How can a small helical binder cover exposed hydrophobic side chains while also satisfying the charges and backbone groups among them? That is the problem at this site on a bacterial HIT domain-containing protein.

The target sequence: MNQDCIFCKIIAKQIPGKFIQETDDLIVIADIAPKAPIHYLIIPKKHIKNIQSTTDADQAMLGNILLMAKKLSQDLSGSQEFKLVSNNGASVGQSVFHLHVHFLAGKNLHFQV

The starting minibinder, 74 residues long: GNRIYSRAEIFAIAAKLLAELFAELEAAGGSKKKDARIDKKYKRKLAKLIRKARRSGLNNTADNFAGFVRRMLN

The two are predicted to dock like this:
């Protein structure tokens, strides 16, 4: 998809990742630098820079991100509570410009990703 | 020295480095001290790879890798 994007290469299995889940339109991988006891990235297979770049045609994929968060929460031990964070722009902390949503669970979730 | 690398070669080196990183983290068994040492080691190796990409004219690839490595630092 995008030849310069490491997330696209992980999706294509050309770069290794710690896969948690995979669907037709999403992957879920463990963050390599976790900020919480559970820290996953929910990543659309389609290369889209950020939410601002989506169109109405992406509605099903965007909804599937939230439904994936529900599925991931069902596998949590203890509380099924979680935080979702999407950074959409360099000024708010996005550093890889392929849409990804942080799934954060466990204790002490009052931090930035 | 100043060899020019293709995009495919840069990503092949990245794949090897990340596979080694995951293997070392698994062997460390969750030790936070070992994990921090391993993380610093591979951040340095990835920084060298970013410089190879830039020297080869692959600035978009290098920018993507820099963003990915920044996640490891913060």
């Amino acid at each position: 998809m995008n030849q310069d994007c490491i997330f696209c290469k992980i999706i294509a299995k050309q770069i290794p990742g710690k896969f948690i889940q995979e669907t037709d339109d999403l992957i879920v991988i463990a963050d390599i630098a976790p900020k919480a006891p559970i820290h996953y990235l929910i990543i659309p297979k389609k290369h889209i820079k950020n939410i601002q770049s989506t169109t109405d045609a992406d509605q099903a994929m965007l909804g599937n991100i939230l439904l994936m968060a529900k599925k991931l929460s069902q596998d949590l031990s203890g509380s099924q509570e979680f935080k979702l964070v999407s950074n959409n722009g360099a000024s708010v902390g996005q550093s890889v410009f392929h849409l990804h949503v942080h799934f954060l669970a466990g204790k002490n979730l009052h931090f930035q990703v | 020295g100043n060899r020019i690398y293709s995009r495919a070669e840069i990503f092949a080196i990245a794949a090897k480095l990340l596979a080694e990183l995951f293997a070392e983290l698994e062997a460390a068994g969750g030790s936070k001290k070992k994990d921090a040492r391993i993380d610093k080691k591979y951040k340095r190796k990835l920084a060298k790879l970013i410089r190879k990409a830039r020297r080869s004219g692959l600035n978009n690839t290098a920018d993507n890798f820099a963003g990915f490595v920044r996640r490891m630092l913060n």

Every structure and every effect on binding described here comes from computation rather than experiment. Each trial makes one or more swaps in the template, meaning the best binder so far.

At the start, the binder's first helix sets R7, F11, A15, L18 and F22 along the target's N-terminal region. Its third helix brings N60, T61 and N64 to target D4, lays F68 against target I6, F7 and I32, and pairs R71 with target D31.

What happens with F to M at position 11?

The predicted loss is large. In the first helix, F11 rests against target D4, I6, K9 and I15, whereas the methionine variant cannot be placed reliably on the target. That leaves no new contacts to explain the result.

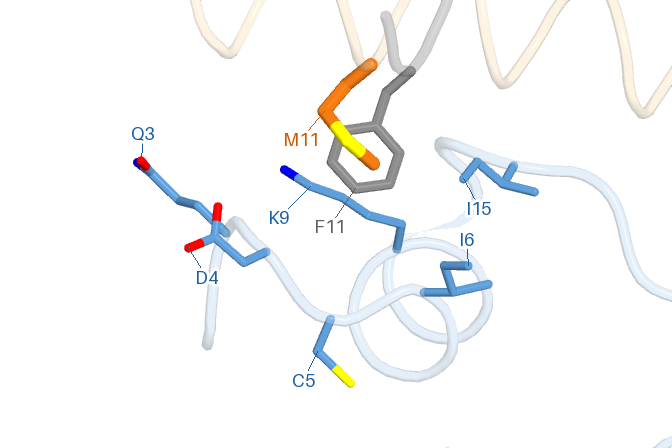
F to M at position 11 near target D4, I6, K9 and I15, with the old side chain gray, the new one orange and target residues blue. Only one of the repeated predictions is pictured each time, with dashes for its possible hydrogen bonds; a bond that most other predictions lack is treated as absent in the text.

How does F to W at position 68 fare?

It underperforms badly in silico. Tryptophan keeps the phenylalanine's contacts with target I6, F7 and I32 and adds I10 and V96. Those contacts alone do not explain the loss, though the larger ring may fit this hydrophobic patch less comfortably.

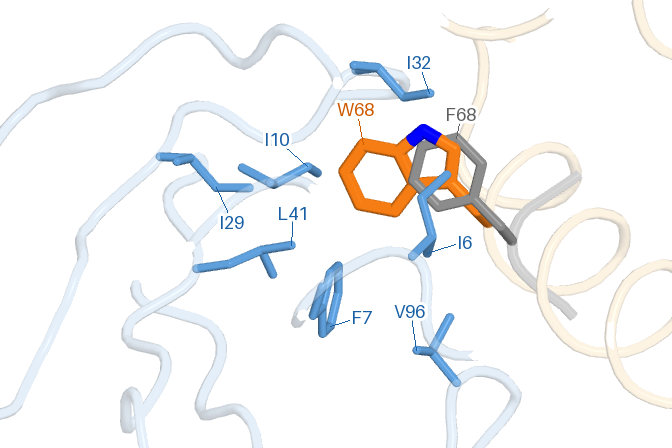
F to W at position 68, among target I6, F7, I10, I32 and V96.

What does N to W at position 64 do?

The modelled interaction gets much weaker. Binder N64 lies against target D4 and C5 and hydrogen-bonds to the backbone of I6. No dependable arrangement emerges for the variant, possibly because a bulky ring cannot stand in for a small amide so near the target's main chain.

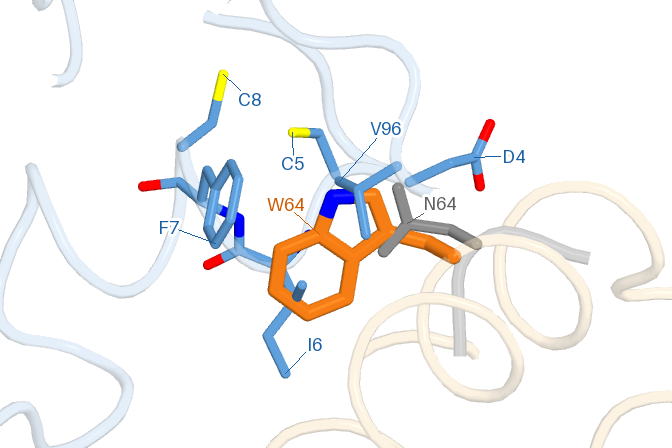
N to W at position 64, overlaid on the template's pose beside target D4, C5 and I6.

What about A to I at position 15 together with L to I at position 18?

Predicted binding is sharply reduced. Binder A15 touches target I15 and binder L18 touches target P16, but the variant's placement is uncertain. Isoleucine branches next to the backbone and may crowd this face of the first helix, although neither swap is tested alone.

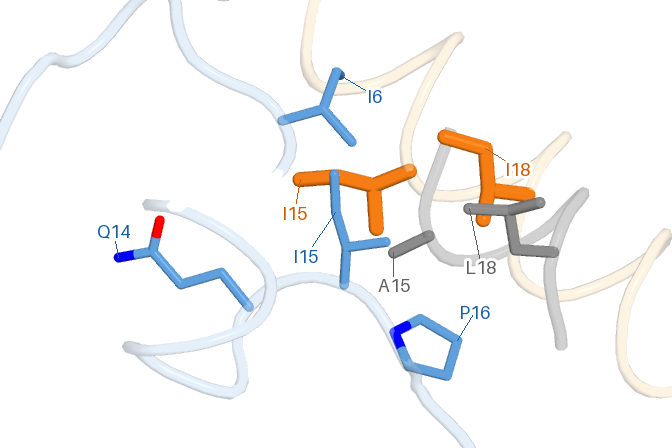
A to I at position 15 and L to I at position 18, facing target I15 and P16.

What follows from G to Y at position 67?

The swap is computed to be strongly unfavorable. The glycine's backbone hydrogen bond to target S95 gives way to tyrosine packing against S95 and F97. A turn away on the third helix, binder N64 trades its usual contacts for a bond to the target D4 backbone, suggesting that the ring shifts how the helix sits.

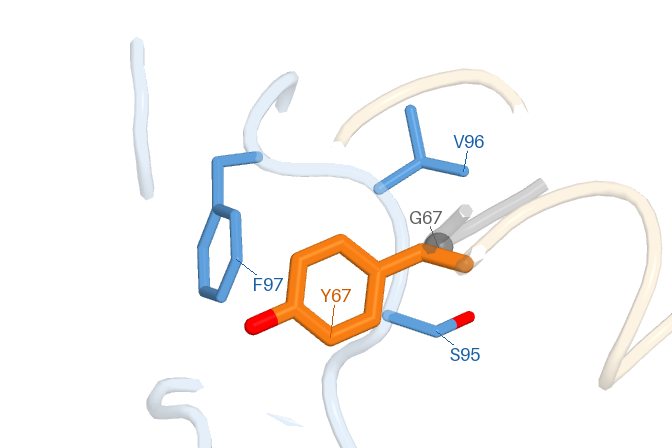
G to Y at position 67, beside target S95, V96 and F97.

How does the binder respond to D to L at position 39?

Predicted binding is improved, and this variant becomes the template. The aspartate, on the second helix, has no stable contact with the target, while leucine just grazes target I32 and A33. With so light a touch, the benefit may come partly from removing a charge near a nonpolar surface.

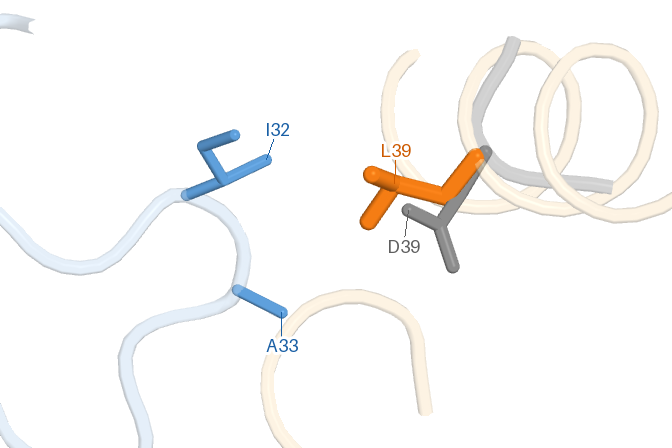
D to L at position 39, with target I32 and A33.

What comes of R to P at position 7 with F to Y at position 11?

The pair gives a large predicted loss. Binder R7 hydrogen-bonds to target Q3 and forms a salt bridge with D4, and proline keeps neither link. Tyrosine retains packing against target D4, K9 and I15 and adds a hydrogen bond to D4. Proline may also disturb the first helix, but the two effects cannot be separated.

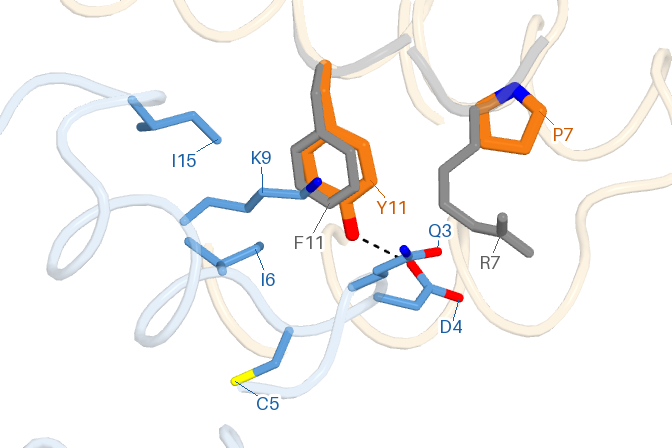
R to P at position 7 and F to Y at position 11, near target Q3, D4, K9 and I15.

And N to L at position 64 combined with G to N at position 67?

This variant greatly underperforms the template in silico. Leucine sits against target D4, C5 and I6, but its side chain cannot hydrogen-bond to the I6 backbone. Asparagine only brushes target S95, where glycine makes a backbone hydrogen bond. Losing these polar links is a plausible cause.

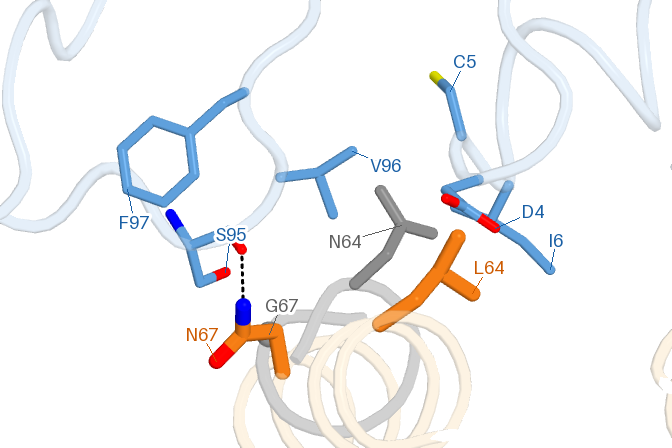
N to L at position 64 and G to N at position 67, with target D4, C5, I6 and S95.

What is the effect of F to I at position 65?

Predicted binding is essentially unchanged, and the template stays. The phenylalanine touches target I6, whereas isoleucine finds no lasting partner, so this third-helix contact appears dispensable. Binder N64 also moves its hydrogen bond from the backbone of target I6 to that of D4, which shows that this shift need not be costly.

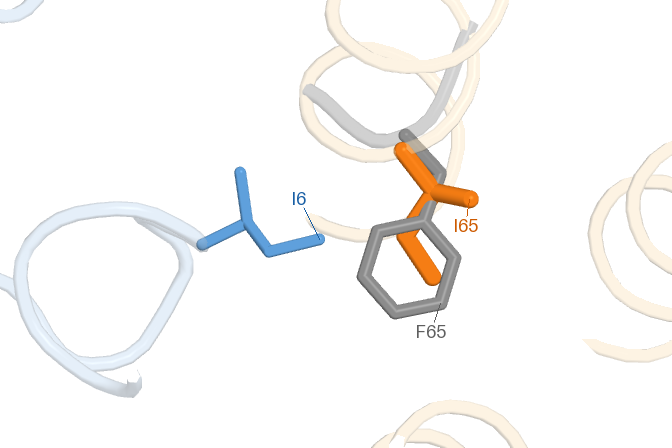
F to I at position 65, next to target I6.

What happens when F to H at position 22 accompanies R to L at position 71?

The modelled interaction gets stronger, and both swaps enter the template. Histidine keeps the first helix against target P16 and I32 but loses G17. Leucine gives up the arginine's salt bridge with target D31 and settles against F7, V96 and H100, while binder M72 gains contact with target L41. A nonpolar side chain may suit these largely hydrophobic surroundings better, though the gain belongs to the pair.

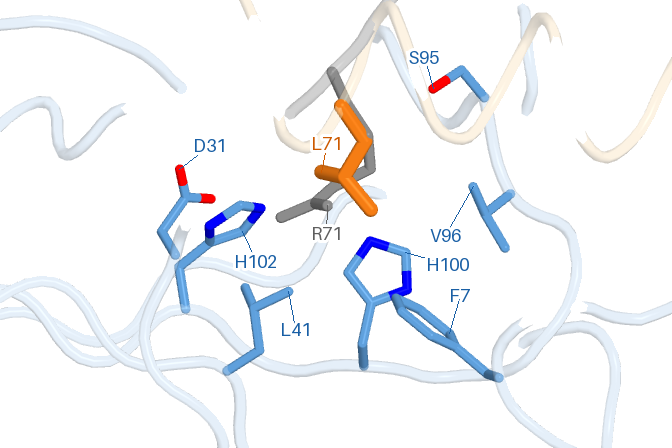
R to L at position 71, among target F7, D31, V96 and H100.

How does T to K at position 61 compare?

It brings a steep predicted loss. The threonine's hydrogen bond to target D4 becomes a lysine salt bridge, but binder R7 loses its hold on target Q3 and D4. The two positive side chains may be competing for the same carboxylate.

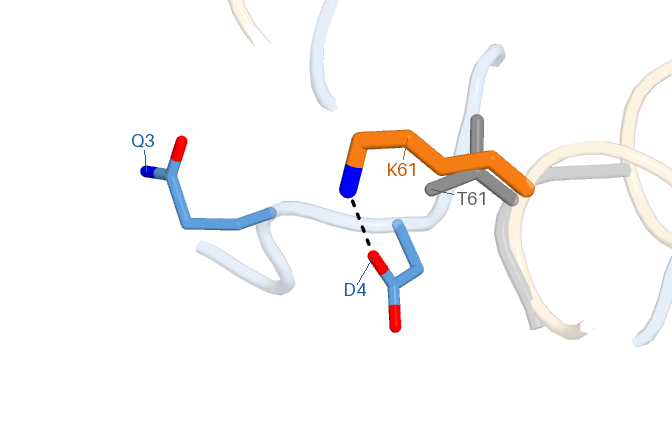
T to K at position 61, beside target Q3 and D4.

What results from L to P at position 18 plus N to M at position 64?

Predicted binding is greatly reduced. In the template, L18 meets target P16 and N64 bonds to the target I6 backbone, while the variant has no trustworthy bound model. Proline could break the first helix and methionine lacks the side-chain amide, so either might be responsible.

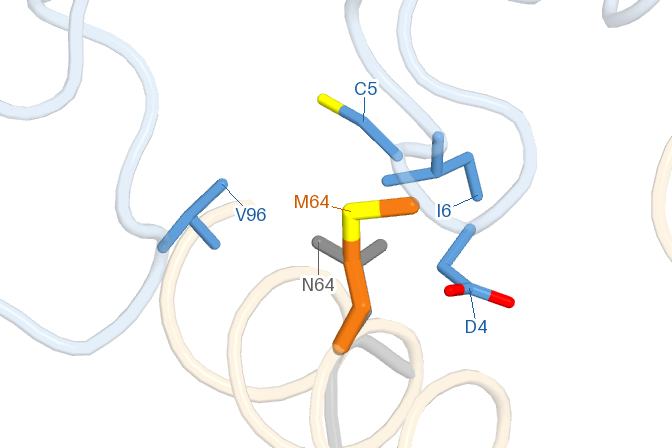
N to M at position 64, overlaid on the template's pose near target D4, C5 and I6.

Where does F to T at position 11 leave the design?

It performs about the same in silico, so F11 is kept. Threonine loses the ring's contacts with target D4 and I6, keeps K9 and I15, and hydrogen-bonds to K9, which binder F65 now touches too. These additions may offset the smaller surface. In this template, an aromatic ring is apparently not required here.

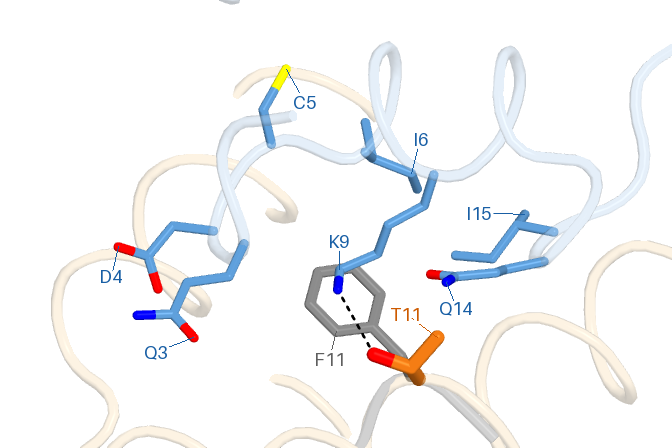
F to T at position 11, with target D4, I6, K9 and I15.

What about L to K at position 18 alongside F to P at position 65?

The combination is computed to be highly unfavorable. The original residues touch target P16 and I6, respectively, and the variant cannot be positioned with confidence. A charge facing a nonpolar ring and a proline inside the third helix are both possible liabilities.

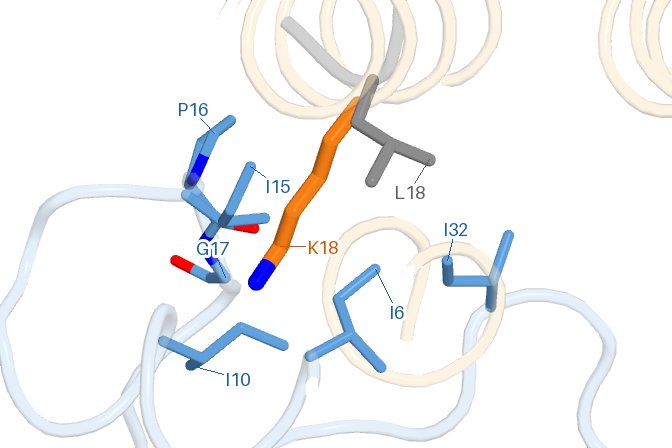
L to K at position 18, overlaid on the template's pose near target I15, P16 and I32.

How do F to Y at position 11 and M to I at position 72 work together?

The modelled interaction becomes far weaker. Tyrosine hydrogen-bonds to target D4 but no longer touches I6. Isoleucine keeps the methionine's contacts with target D31, I32 and A33 and adds a backbone bond to I32, yet loses L41. Binder F68 also parts from target I32. The added hydrogen bonds seem not to repay the lost packing.

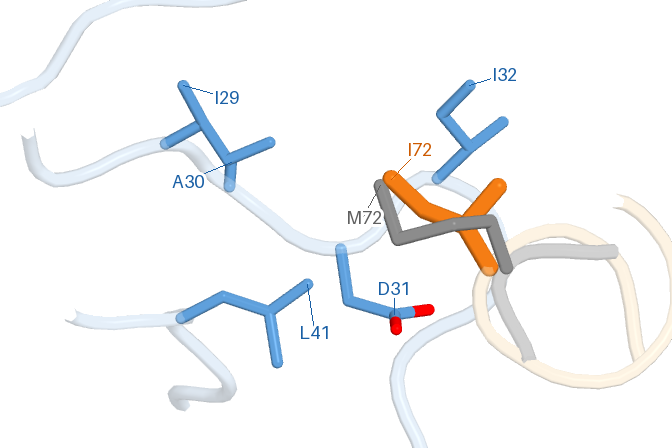
M to I at position 72, near target D31, I32 and L41.

What do A to P at position 15 and L to N at position 73 produce?

Together they cause a heavy predicted loss. Proline still touches target I15, as alanine does, but may strain the first helix. In the binder's tail, leucine's packing against target I32 is replaced by a faint contact with K35. Either swap could contribute.

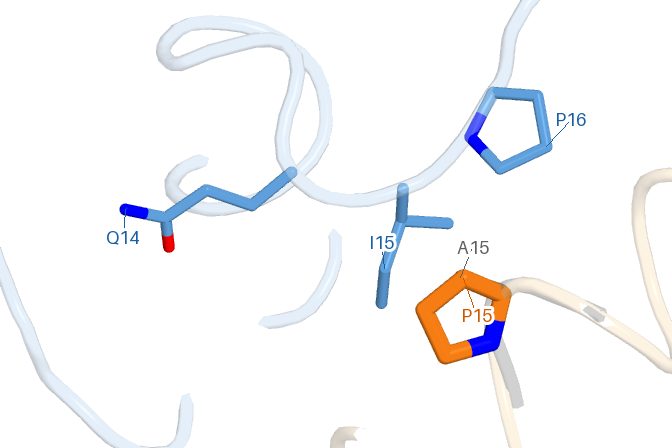
A to P at position 15, facing target Q14, I15 and P16.

How does R to Y at position 7 fare with L to W at position 18?

The pair underperforms by a wide margin in silico. Tyrosine bonds to the target Q3 backbone but forfeits the arginine's salt bridge with D4. Tryptophan extends beyond the leucine's contact with target P16 to I15 and I32, and bonds to the P16 backbone. Meanwhile, binder F11 and A15 lose contacts, perhaps because the first helix is displaced.

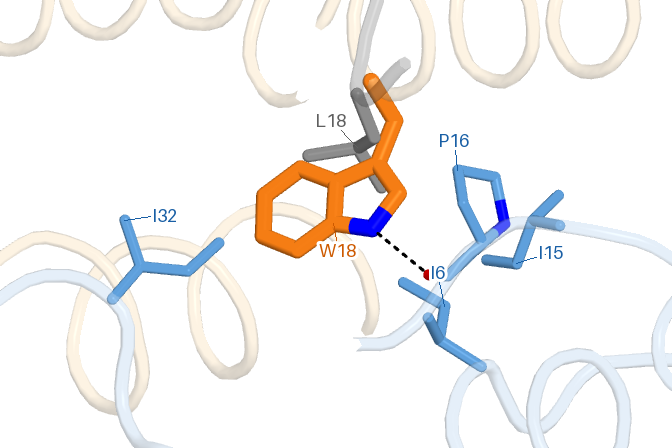
L to W at position 18, with target I15, P16 and I32.

What follows from T to Y at position 61 with N to K at position 74?

Predicted binding is much reduced. Tyrosine only skims target D4, to which threonine hydrogen-bonds. At the binder's C-terminus, a backbone hydrogen bond to target K35 gives way to lysine lying against that same residue. Both the lost bonds and the neighboring like charges may matter.

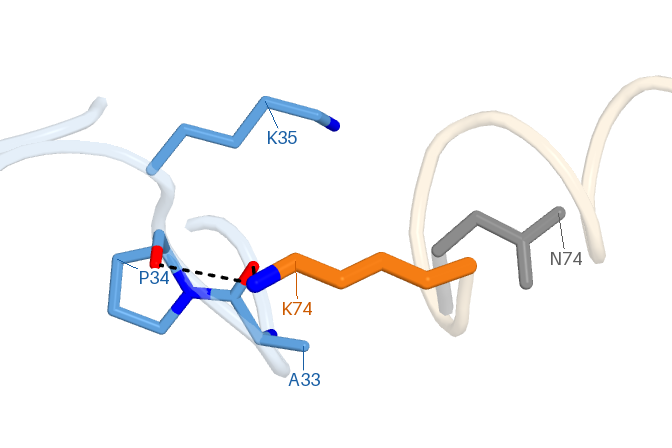
N to K at position 74, beside target A33, P34 and K35.

Which design ranks highest overall?

It carries D to L at position 39, F to H at position 22 and R to L at position 71. It far outperforms the start in silico, and its interface is predicted with confidence.

Its sequence: GNRIYSRAEIFAIAAKLLAELHAELEAAGGSKKKDARILKKYKRKLAKLIRKARRSGLNNTADNFAGFVRLMLN

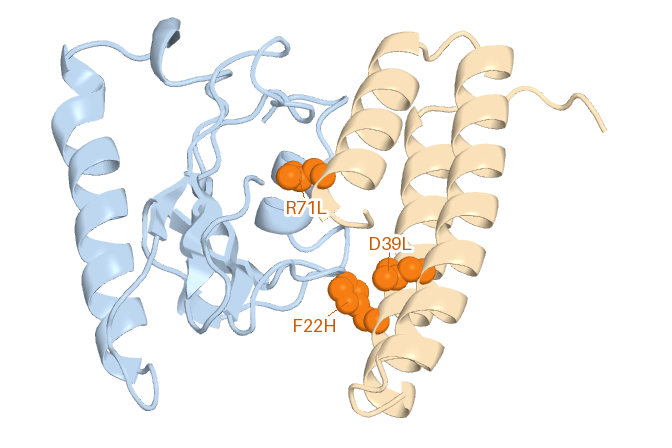
The whole final complex, with the target pale blue, the binder pale orange and side chains that differ from the start as orange spheres.

What does this target want from a binder?

The predictions favor a hydrophobic center of moderate bulk. Binder F68 covers target I6, F7, I10 and I32, binder L71 meets target F7, V96 and H100, and binder M72 reaches target L41. At the edges, they favor leucine over aspartate at position 39 and accept histidine at 22, which is tested only with L71.

They also favor keeping the polar network around target Q3 to I6, formed by the binder's long, positive R7 and its compact hydrogen-bonding T61 and N64. Glycine at 67 suits the approach to target S95. Alanine at 15 and leucine at 18 appear to suit target I15 and P16, although that evidence comes from paired swaps. There is some latitude at binder position 65, which tolerates isoleucine, and at 11, where threonine is neutral although methionine fares poorly in an earlier template.

The predictions argue against larger rings at binder positions 64, 67 and 68, lysine at 61 and, judging from paired swaps, proline in the helices. An added contact is best weighed against those it displaces.